# Reading an antibody interface on a cupin-domain protein, one change at a time

A tryptophan on a strand of this target lies at the antibody interface, with two arginines nearby on the strands and a proline-bearing loop also in contact. The target is a cupin domain-containing protein from Alphaproteobacteria, and the binder is an antibody Fv, a heavy and a light variable domain.

Target sequence: MPSIRTLRLLSIALDVPISYFFETSDPADVQRYIVRKNSRRLLRLTASGVVKEALTPEGKGQLELYELTLNPGASSGTDFLQHTGEKAGYILSGRLRLWLDNQAHLLEAGDSFRFPSIVPHMFDNPTQQPSRVIWVTTLRQTDSPAG

Starting antibody, heavy domain then light: VH: DVQLQESGPSLVKPSQTLSLTCSVTGDSITRGLLSWIRKFPGNRLEYMGYVTSSGNPDYNPSLKSRISITRDTSKNQYYLDLNSVTTEDTATYYCANGELEYWGQGTLVTVSA VL: DIVLTQSPATLSVTPGNSVSLSCRASQSVRFFVHWYQQKSHESPRLLIKAAKTLNSGIPSRFSGSGSGTDFTLSINSVETEDFGMYFCQQDKRLLATFGGGTKLEIK

Backbone model:
């Protein structure tokens, strides 16, 4: 069994947090409800520059939370999104340009939003700084990818 | 409807600070920012920068050491200060909303000794 | 950063004819290109937003097309009131840039 020192060296070499090596250390019932910061699933790393991390456990639920990190110029994609449910969010840091019904809205750290997902929407980071956003989705869509 | 109007001096001497005001009437600036743009002789447009409704500016890198964009939300006014002007700063100056849909009438500023 | 190149620099046209103005971006700006008309002694007037959406109050003889790096403004049956400068503008980034403009003048 490797020592903590050995795991730290591997963490540095592989560029992963040390928690990567401690999968499922929590009891099973905690894993049903809780996601630890260092145990988040990385759901998407795209050429568009959006990093999407799940903040809610896997499985069926009516709410899904994500932390999005948008590098400069990153976007939800080339097409407007449209599907069932609602989306809401909160800007942790940086800025987000949110397009709703063909109108752009610049959001800054501390700003929040909520809209029906059937409203055509997309988002991007049109600035030179990274953006971090809490993104909330209800009801899993089956027709189009969510940003 | 939103209306924007620039005001300030039409003549500024080299090395001085050019100071302009944009007065906004009607609805507040939608989508959270106000922009300054200038048009040089010869019809070249240059985006100078913006300030958000929360007071956070960003500037064209070519100007960032000389430019300041600020606002007074109680007066619904926005300000451009451009320091250390030269004759190359002679231009018509415009304020506009973030989408660049609503523009002021423009004010010609000449920098001359 | 993102450079917009407009061509031609000057376009002479007889009223009634149709024209197309070109705007090319140095990198993809997707659909974040907008078109403006500026007549002498006037402020710029937004014609087309998001590459192809006609702005409110703009005559239907104006239209836009393109995506990515190549964009076109078309004017069907040019009227005498259409002469002036035309600019493209991108806002893929908030610090926008403008093209160098096309002067539309009477032939």

Residues marked H: or L: belong to the antibody's heavy or light chain, and unmarked ones to the target. Numbering runs sequentially along each chain. The structures and the effects on binding were all computed; none was measured.

The tryptophan is Trp99, which L:Phe32 packed against in the starting model. The heavy chain's second loop, CDR-H2, faced charge: H:Tyr50 hydrogen-bonded to Arg95, while H:Thr52, H:Ser54 and H:Asn56 all hydrogen-bonded to Glu108. H:Leu33 and L:Leu94 packed on Leu106. L:Arg93 lay against Pro126 on the loop, and the backbones of L:Asp91 and L:Lys92 hydrogen-bonded to Arg97.

Each step below was compared with the best design so far, "the parent".

## 1. Tryptophan in place of H:Asn56

All told, the variant with tryptophan in place of H:Asn56 was predicted to bind the target far more weakly. The asparagine, in CDR-H2, had hydrogen-bonded to Glu108. The tryptophan found no position the model could settle on. Its bulk was probably hard to fit here. The parent stayed as it was.

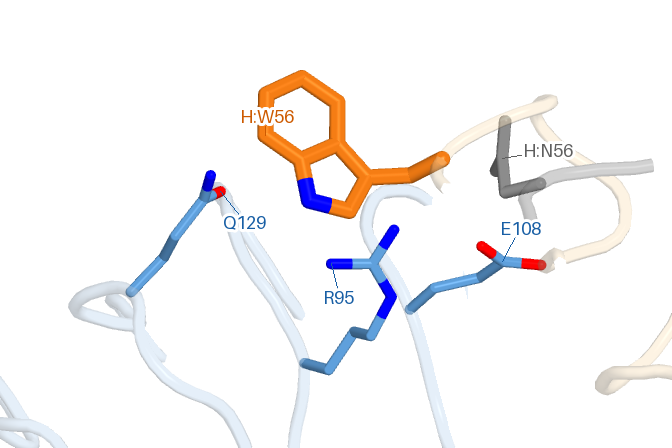
Tryptophan (orange) in place of H:Asn56 (gray), with target residues Arg95, Glu108 and Gln129 in blue. These views use one predicted model apiece and draw its polar contacts as dashes; the text follows the consensus of the predictions, so the two can differ.

## 2. Lysine in place of L:Phe32

Following the change to lysine in place of L:Phe32, predicted binding to the target was reduced. The phenylalanine, in CDR-L1, had packed on Trp99; the lysine had no reliably modelled placement. A charged side chain is likely a poor substitute for a nonpolar one against tryptophan. The change was dropped.

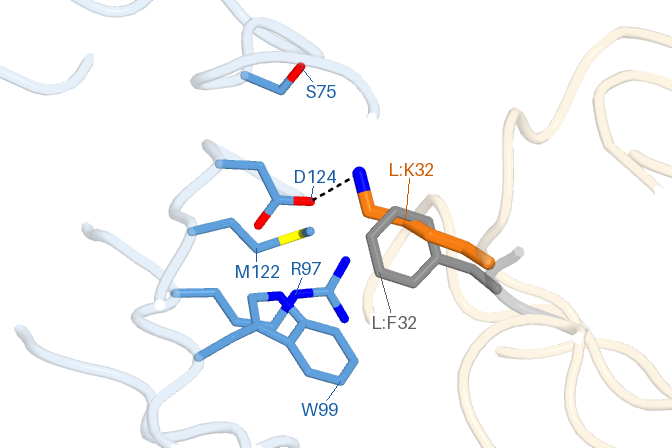
Lysine in place of L:Phe32, with target residues Ser75, Arg97, Trp99, Met122 and Asp124.

## 3. Phenylalanine in place of L:Arg93

The variant with phenylalanine in place of L:Arg93 was predicted to be a far stronger binder than the parent. In CDR-L3, the arginine had packed only on Pro126. The phenylalanine lay against Pro72, Gly73, Pro126, Thr127 and Gln128, spanning two target loops. A flat, nonpolar ring probably suits this proline-containing surface better than a charged chain. L:Phe93 was carried forward in the new parent.

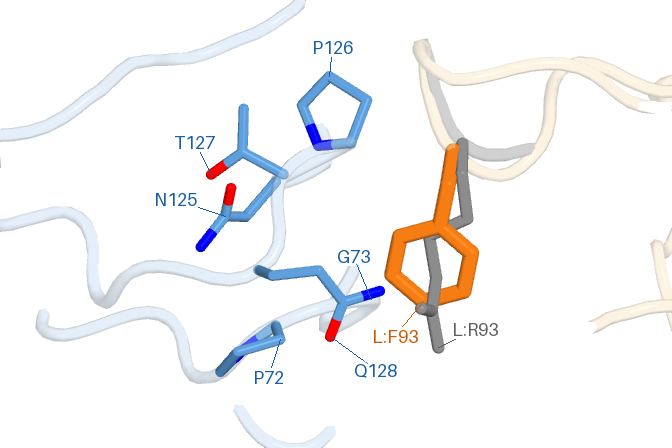
Phenylalanine in place of L:Arg93, with target residues Pro72, Gly73, Asn125, Pro126, Thr127 and Gln128.

## 4. Arginine in place of H:Asn56

The variant with arginine in place of H:Asn56 was set against the parent, and its predicted binding was inferior. The asparagine's hydrogen bond to Glu108 was gone, and the arginine made only slight contact with Glu108 and Arg95. Opposite charge alone did not secure a firm contact with the glutamate; the long side chain may simply have been too large for the spot. The parent kept its asparagine.

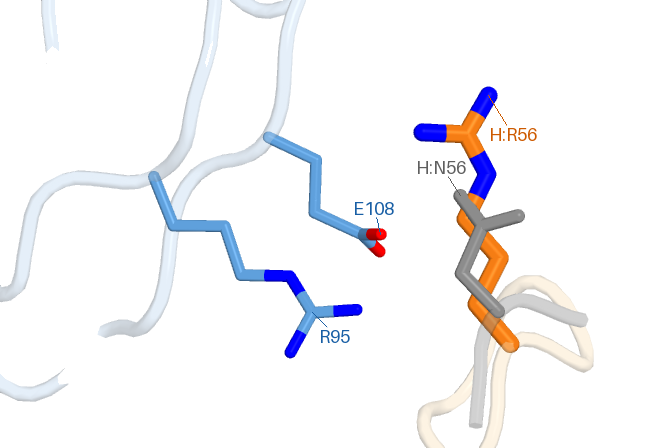
Arginine in place of H:Asn56, with target residues Arg95 and Glu108.

## 5. Tryptophan in place of L:Phe93

In comparison to the parent, the binder carrying tryptophan in place of L:Phe93 showed about the same predicted affinity for the target. The new ring packed on the same five residues, from Pro72 to Gln128, as the old one. Elsewhere, H:Arg31 gained contacts with Gln103 and Leu106, while H:Asn56 lost its hydrogen bond to Glu108. The likeliest reading is that either large aromatic can cover this surface. Phenylalanine stayed in the parent.

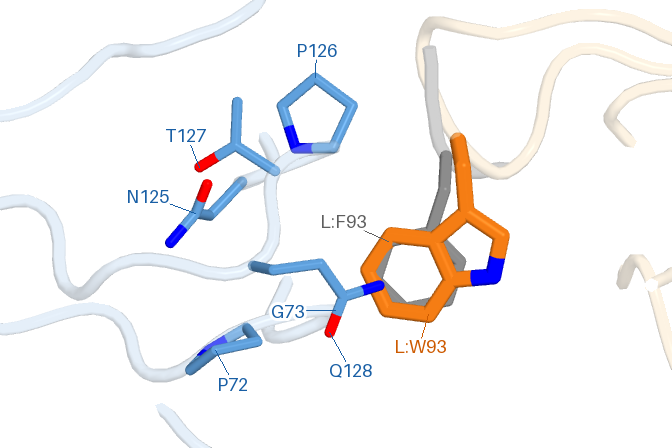
Tryptophan in place of L:Phe93, with target residues Pro72, Gly73, Asn125, Pro126, Thr127 and Gln128.

## 6. Glycine in place of H:Asn56

After glycine replaced H:Asn56, the predicted affinity for the target was about the same. The side-chain hydrogen bond to Glu108 disappeared, and the glycine's backbone hydrogen-bonded to Arg95 instead. That exchange may be why so little was lost. The parent was kept.

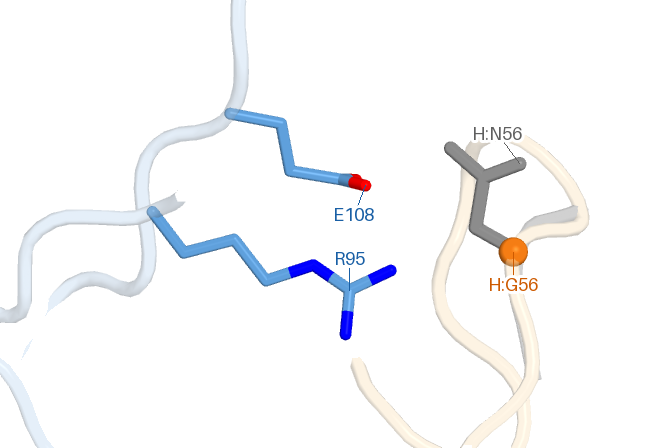
Glycine in place of H:Asn56, with target residues Arg95 and Glu108.

## 7. Tyrosine in place of H:Leu33, with serine in place of L:Asp91

All told, the variant with tyrosine in place of H:Leu33 and serine in place of L:Asp91 was predicted to bind the target more strongly. The contacts do not explain why. At position 33, in CDR-H1, both side chains packed on Leu106; at 91, in CDR-L3, both residues used their backbone to hydrogen-bond to Arg97. The two changes came together, so neither can be credited alone. Both were carried forward.

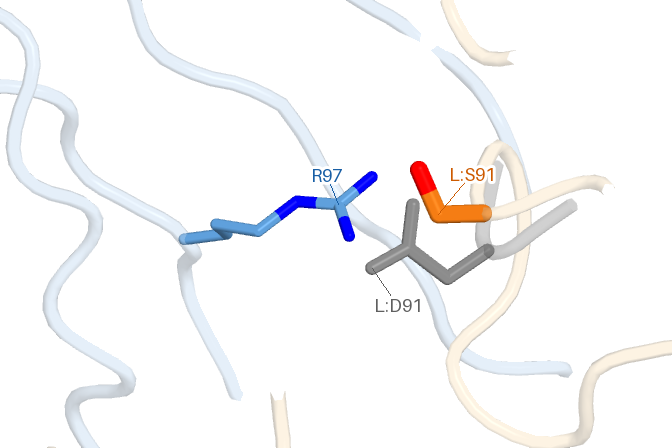
Serine in place of L:Asp91, with target residue Arg97.

## 8. Arginine in place of H:Thr52, with tyrosine in place of H:Ser54

Following the changes to arginine in place of H:Thr52 and tyrosine in place of H:Ser54, predicted binding to the target was greatly reduced. Yet the new contacts looked rich. The arginine formed a salt bridge with Glu108 and hydrogen-bonded to the backbone of Leu106; the tyrosine packed on Glu108 and hydrogen-bonded to Asp111. H:Asn56 turned from Glu108 to a backbone hydrogen bond with Arg95. These contacts do not account for the loss, though crowding by two larger side chains is possible. Neither change was kept.

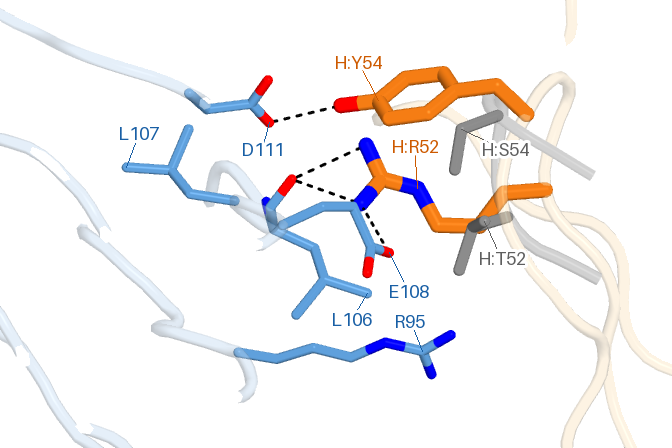
Arginine in place of H:Thr52 and tyrosine in place of H:Ser54, with target residues Arg95, Leu106, Leu107, Glu108 and Asp111.

## 9. Threonine in place of H:Tyr50, with serine in place of H:Thr52

The variant with threonine in place of H:Tyr50 and serine in place of H:Thr52 was predicted to be a far weaker binder than the parent. The tyrosine had hydrogen-bonded to Arg95, whereas the threonine held no lasting contact. The serine kept the hydrogen bond to Glu108 but not the packing. H:Asp58 gained a salt bridge with Arg95, and L:Phe93 lost its contact with Thr127. Losing the large tyrosine probably mattered, but the pair cannot be separated. The parent was unchanged.

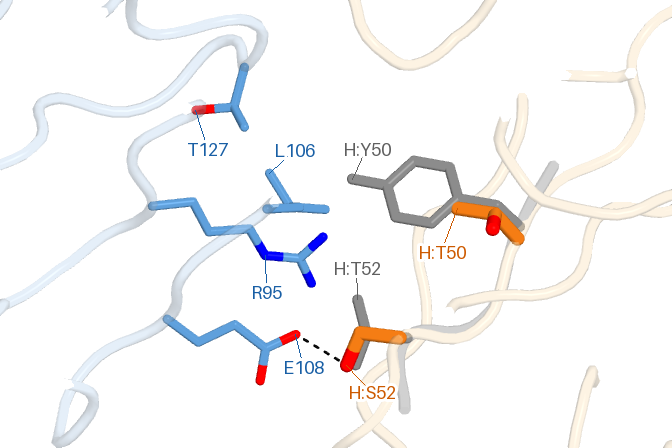
Threonine in place of H:Tyr50 and serine in place of H:Thr52, with target residues Arg95, Leu106, Glu108 and Thr127.

## 10. Asparagine in place of L:Phe93

The variant with asparagine in place of L:Phe93 was set against the parent, and its predicted binding was found to be far inferior. The phenylalanine's broad packing shrank to a faint touch on Pro126 and Gln128. A small polar side chain likely offers too little nonpolar surface here. Phenylalanine remained.

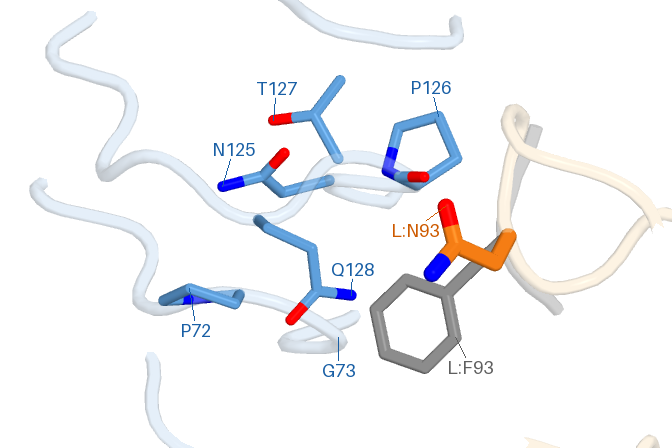
Asparagine in place of L:Phe93, with target residues Pro72, Gly73, Asn125, Pro126, Thr127 and Gln128.

## 11. Methionine in place of L:Phe93

In comparison to the parent, the binder carrying methionine in place of L:Phe93 showed a predicted loss of affinity for the target. The methionine still packed on Pro126 and Thr127, but contact with Pro72, Gly73 and Gln128 was lost. It is nonpolar but lacks a ring, which may be why it covered less. The parent again kept phenylalanine.

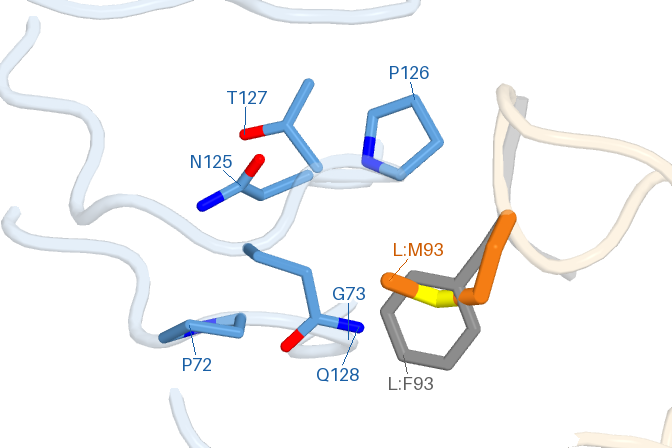
Methionine in place of L:Phe93, with target residues Pro72, Gly73, Asn125, Pro126, Thr127 and Gln128.

## 12. Valine in place of H:Tyr50

After valine replaced H:Tyr50, the predicted affinity for the target was lower. The hydrogen bond to Arg95 vanished, and the valine made no stable contact of its own. H:Asn56 newly packed on Glu108, and H:Glu99 hydrogen-bonded to the backbone of Ala104, but these gains evidently did not compensate. Valine has no polar group to offer the arginine, a likely part of the cost. The tyrosine stayed.

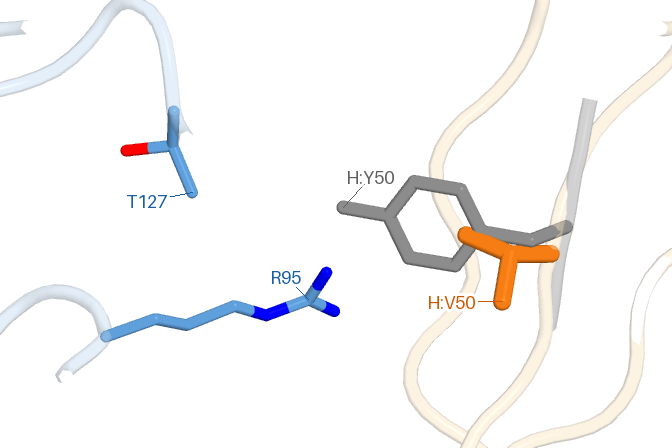
Valine in place of H:Tyr50, with target residues Arg95 and Thr127.

## 13. Glycine in place of H:Asn56, in the newer parent

All told, the variant with glycine in place of H:Asn56 was predicted to bind the target about as well as the parent, which now carried H:Tyr33 and L:Ser91. As in step 6, a backbone hydrogen bond to Arg95 replaced the side chain's bond to Glu108, and probably offset its loss. Asparagine was retained.

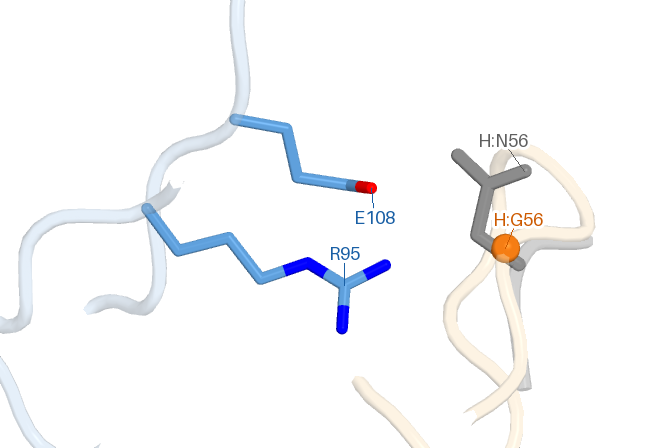
Glycine in place of H:Asn56 in the newer parent, with target residues Arg95 and Glu108.

## 14. Threonine in place of L:Arg30

Following the change to threonine in place of L:Arg30, predicted binding to the target was essentially unaltered. The arginine, in CDR-L1, had hydrogen-bonded to Ser75 and to the backbone of Gly77. The shorter threonine packed on Thr78 instead, as did L:Phe31. The new packing may have made up for the lost hydrogen bonds. The arginine stayed.

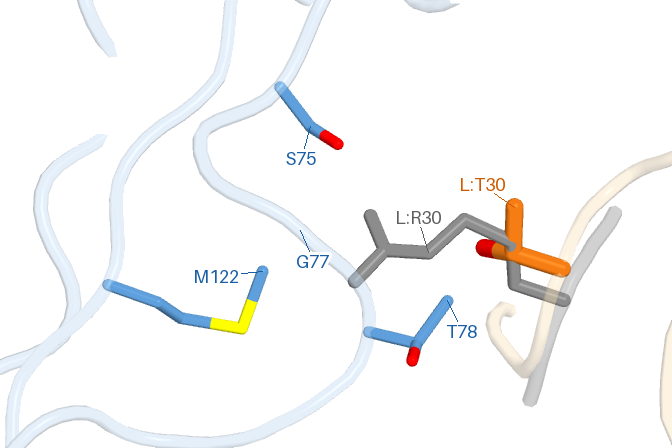
Threonine in place of L:Arg30, with target residues Ser75, Gly77, Thr78 and Met122.

## 15. Leucine in place of L:Phe32

The variant with leucine in place of L:Phe32 was predicted to be a stronger binder than the parent. Leucine kept the packing on Trp99. Nearby, L:Arg30 gave up its hydrogen bond to the backbone of Gly77 and formed a salt bridge with Asp124, although it also sat close to the like-charged Arg97. The smaller nonpolar side chain may have left room for that shift. L:Leu32 was carried forward.

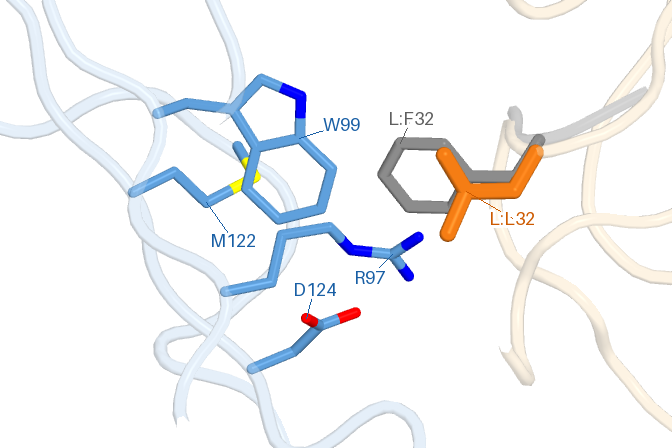
Leucine in place of L:Phe32, with target residues Arg97, Trp99, Met122 and Asp124.

## 16. Leucine in place of H:Tyr33, with valine in place of L:Leu32

The variant with leucine in place of H:Tyr33 and valine in place of L:Leu32 was set against the parent, and its predicted binding was inferior. H:Leu33 hardly reached Leu106, and H:Tyr50 no longer packed on Arg95. The valine still packed on Trp99, joined by L:Phe31. Both new side chains are smaller, so reduced contact surface is a plausible cause, but the shares of the two changes are unknown. The parent stood.

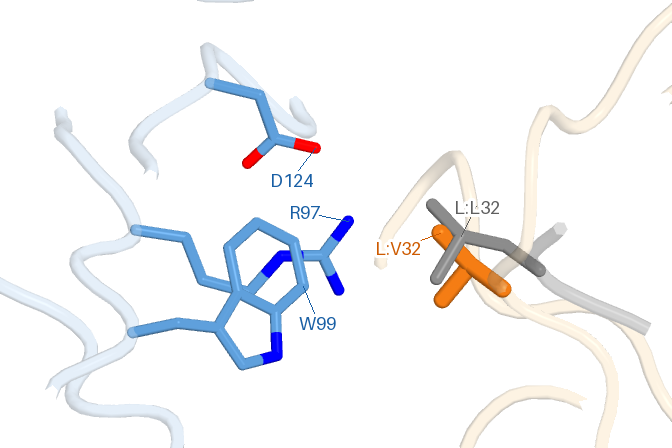
Valine in place of L:Leu32, with target residues Arg97, Trp99 and Asp124.

## The final design and what this target wants

The best design was the parent from step 15, with H:Tyr33, L:Leu32, L:Ser91 and L:Phe93. It was predicted to bind far more strongly than the start.

Final antibody, heavy domain then light: VH: DVQLQESGPSLVKPSQTLSLTCSVTGDSITRGYLSWIRKFPGNRLEYMGYVTSSGNPDYNPSLKSRISITRDTSKNQYYLDLNSVTTEDTATYYCANGELEYWGQGTLVTVSA VL: DIVLTQSPATLSVTPGNSVSLSCRASQSVRFLVHWYQQKSHESPRLLIKAAKTLNSGIPSRFSGSGSGTDFTLSINSVETEDFGMYFCQQSKFLLATFGGGTKLEIK

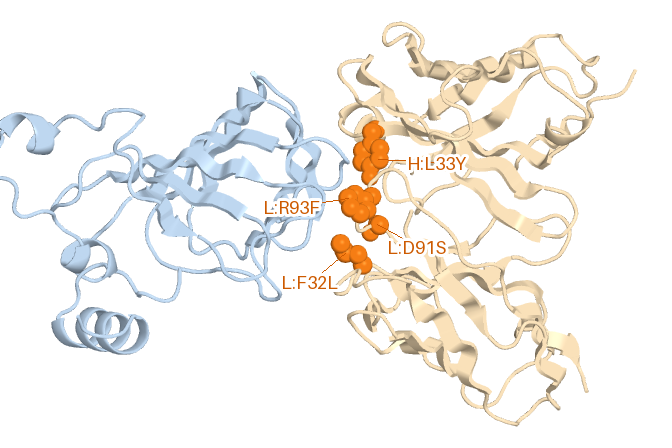
The whole final complex, target pale blue and binder pale orange, with the side chains that differ from the start as orange spheres.

The predictions favor a large aromatic at L:93, where phenylalanine and tryptophan spread over Pro72, Gly73, Pro126, Thr127 and Gln128. Methionine covered less, and arginine and asparagine are best avoided. Against Trp99, L:32 should be nonpolar: leucine was favored over phenylalanine, lysine did poorly, and valine was tried only alongside another change.

On the heavy chain, H:Tyr50 is worth keeping for Arg95; valine did worse, as did threonine when paired with a change at H:52. Position H:56 is predicted to accept asparagine or glycine, but not bulky tryptophan or arginine. Threonine at H:52 and serine at H:54 remain the safer choices facing Glu108, since a salt bridge there did not rescue the larger pair, though neither position was tested alone. L:30 tolerated arginine or threonine, but that was before leucine arrived at L:32.

Tyrosine at H:33 and serine at L:91 are favored only as a pair. The broader lesson is to match nonpolar surface with nonpolar side chains, keep CDR-H2 compact around Tyr50, and not assume that an added charge contact improves predicted binding.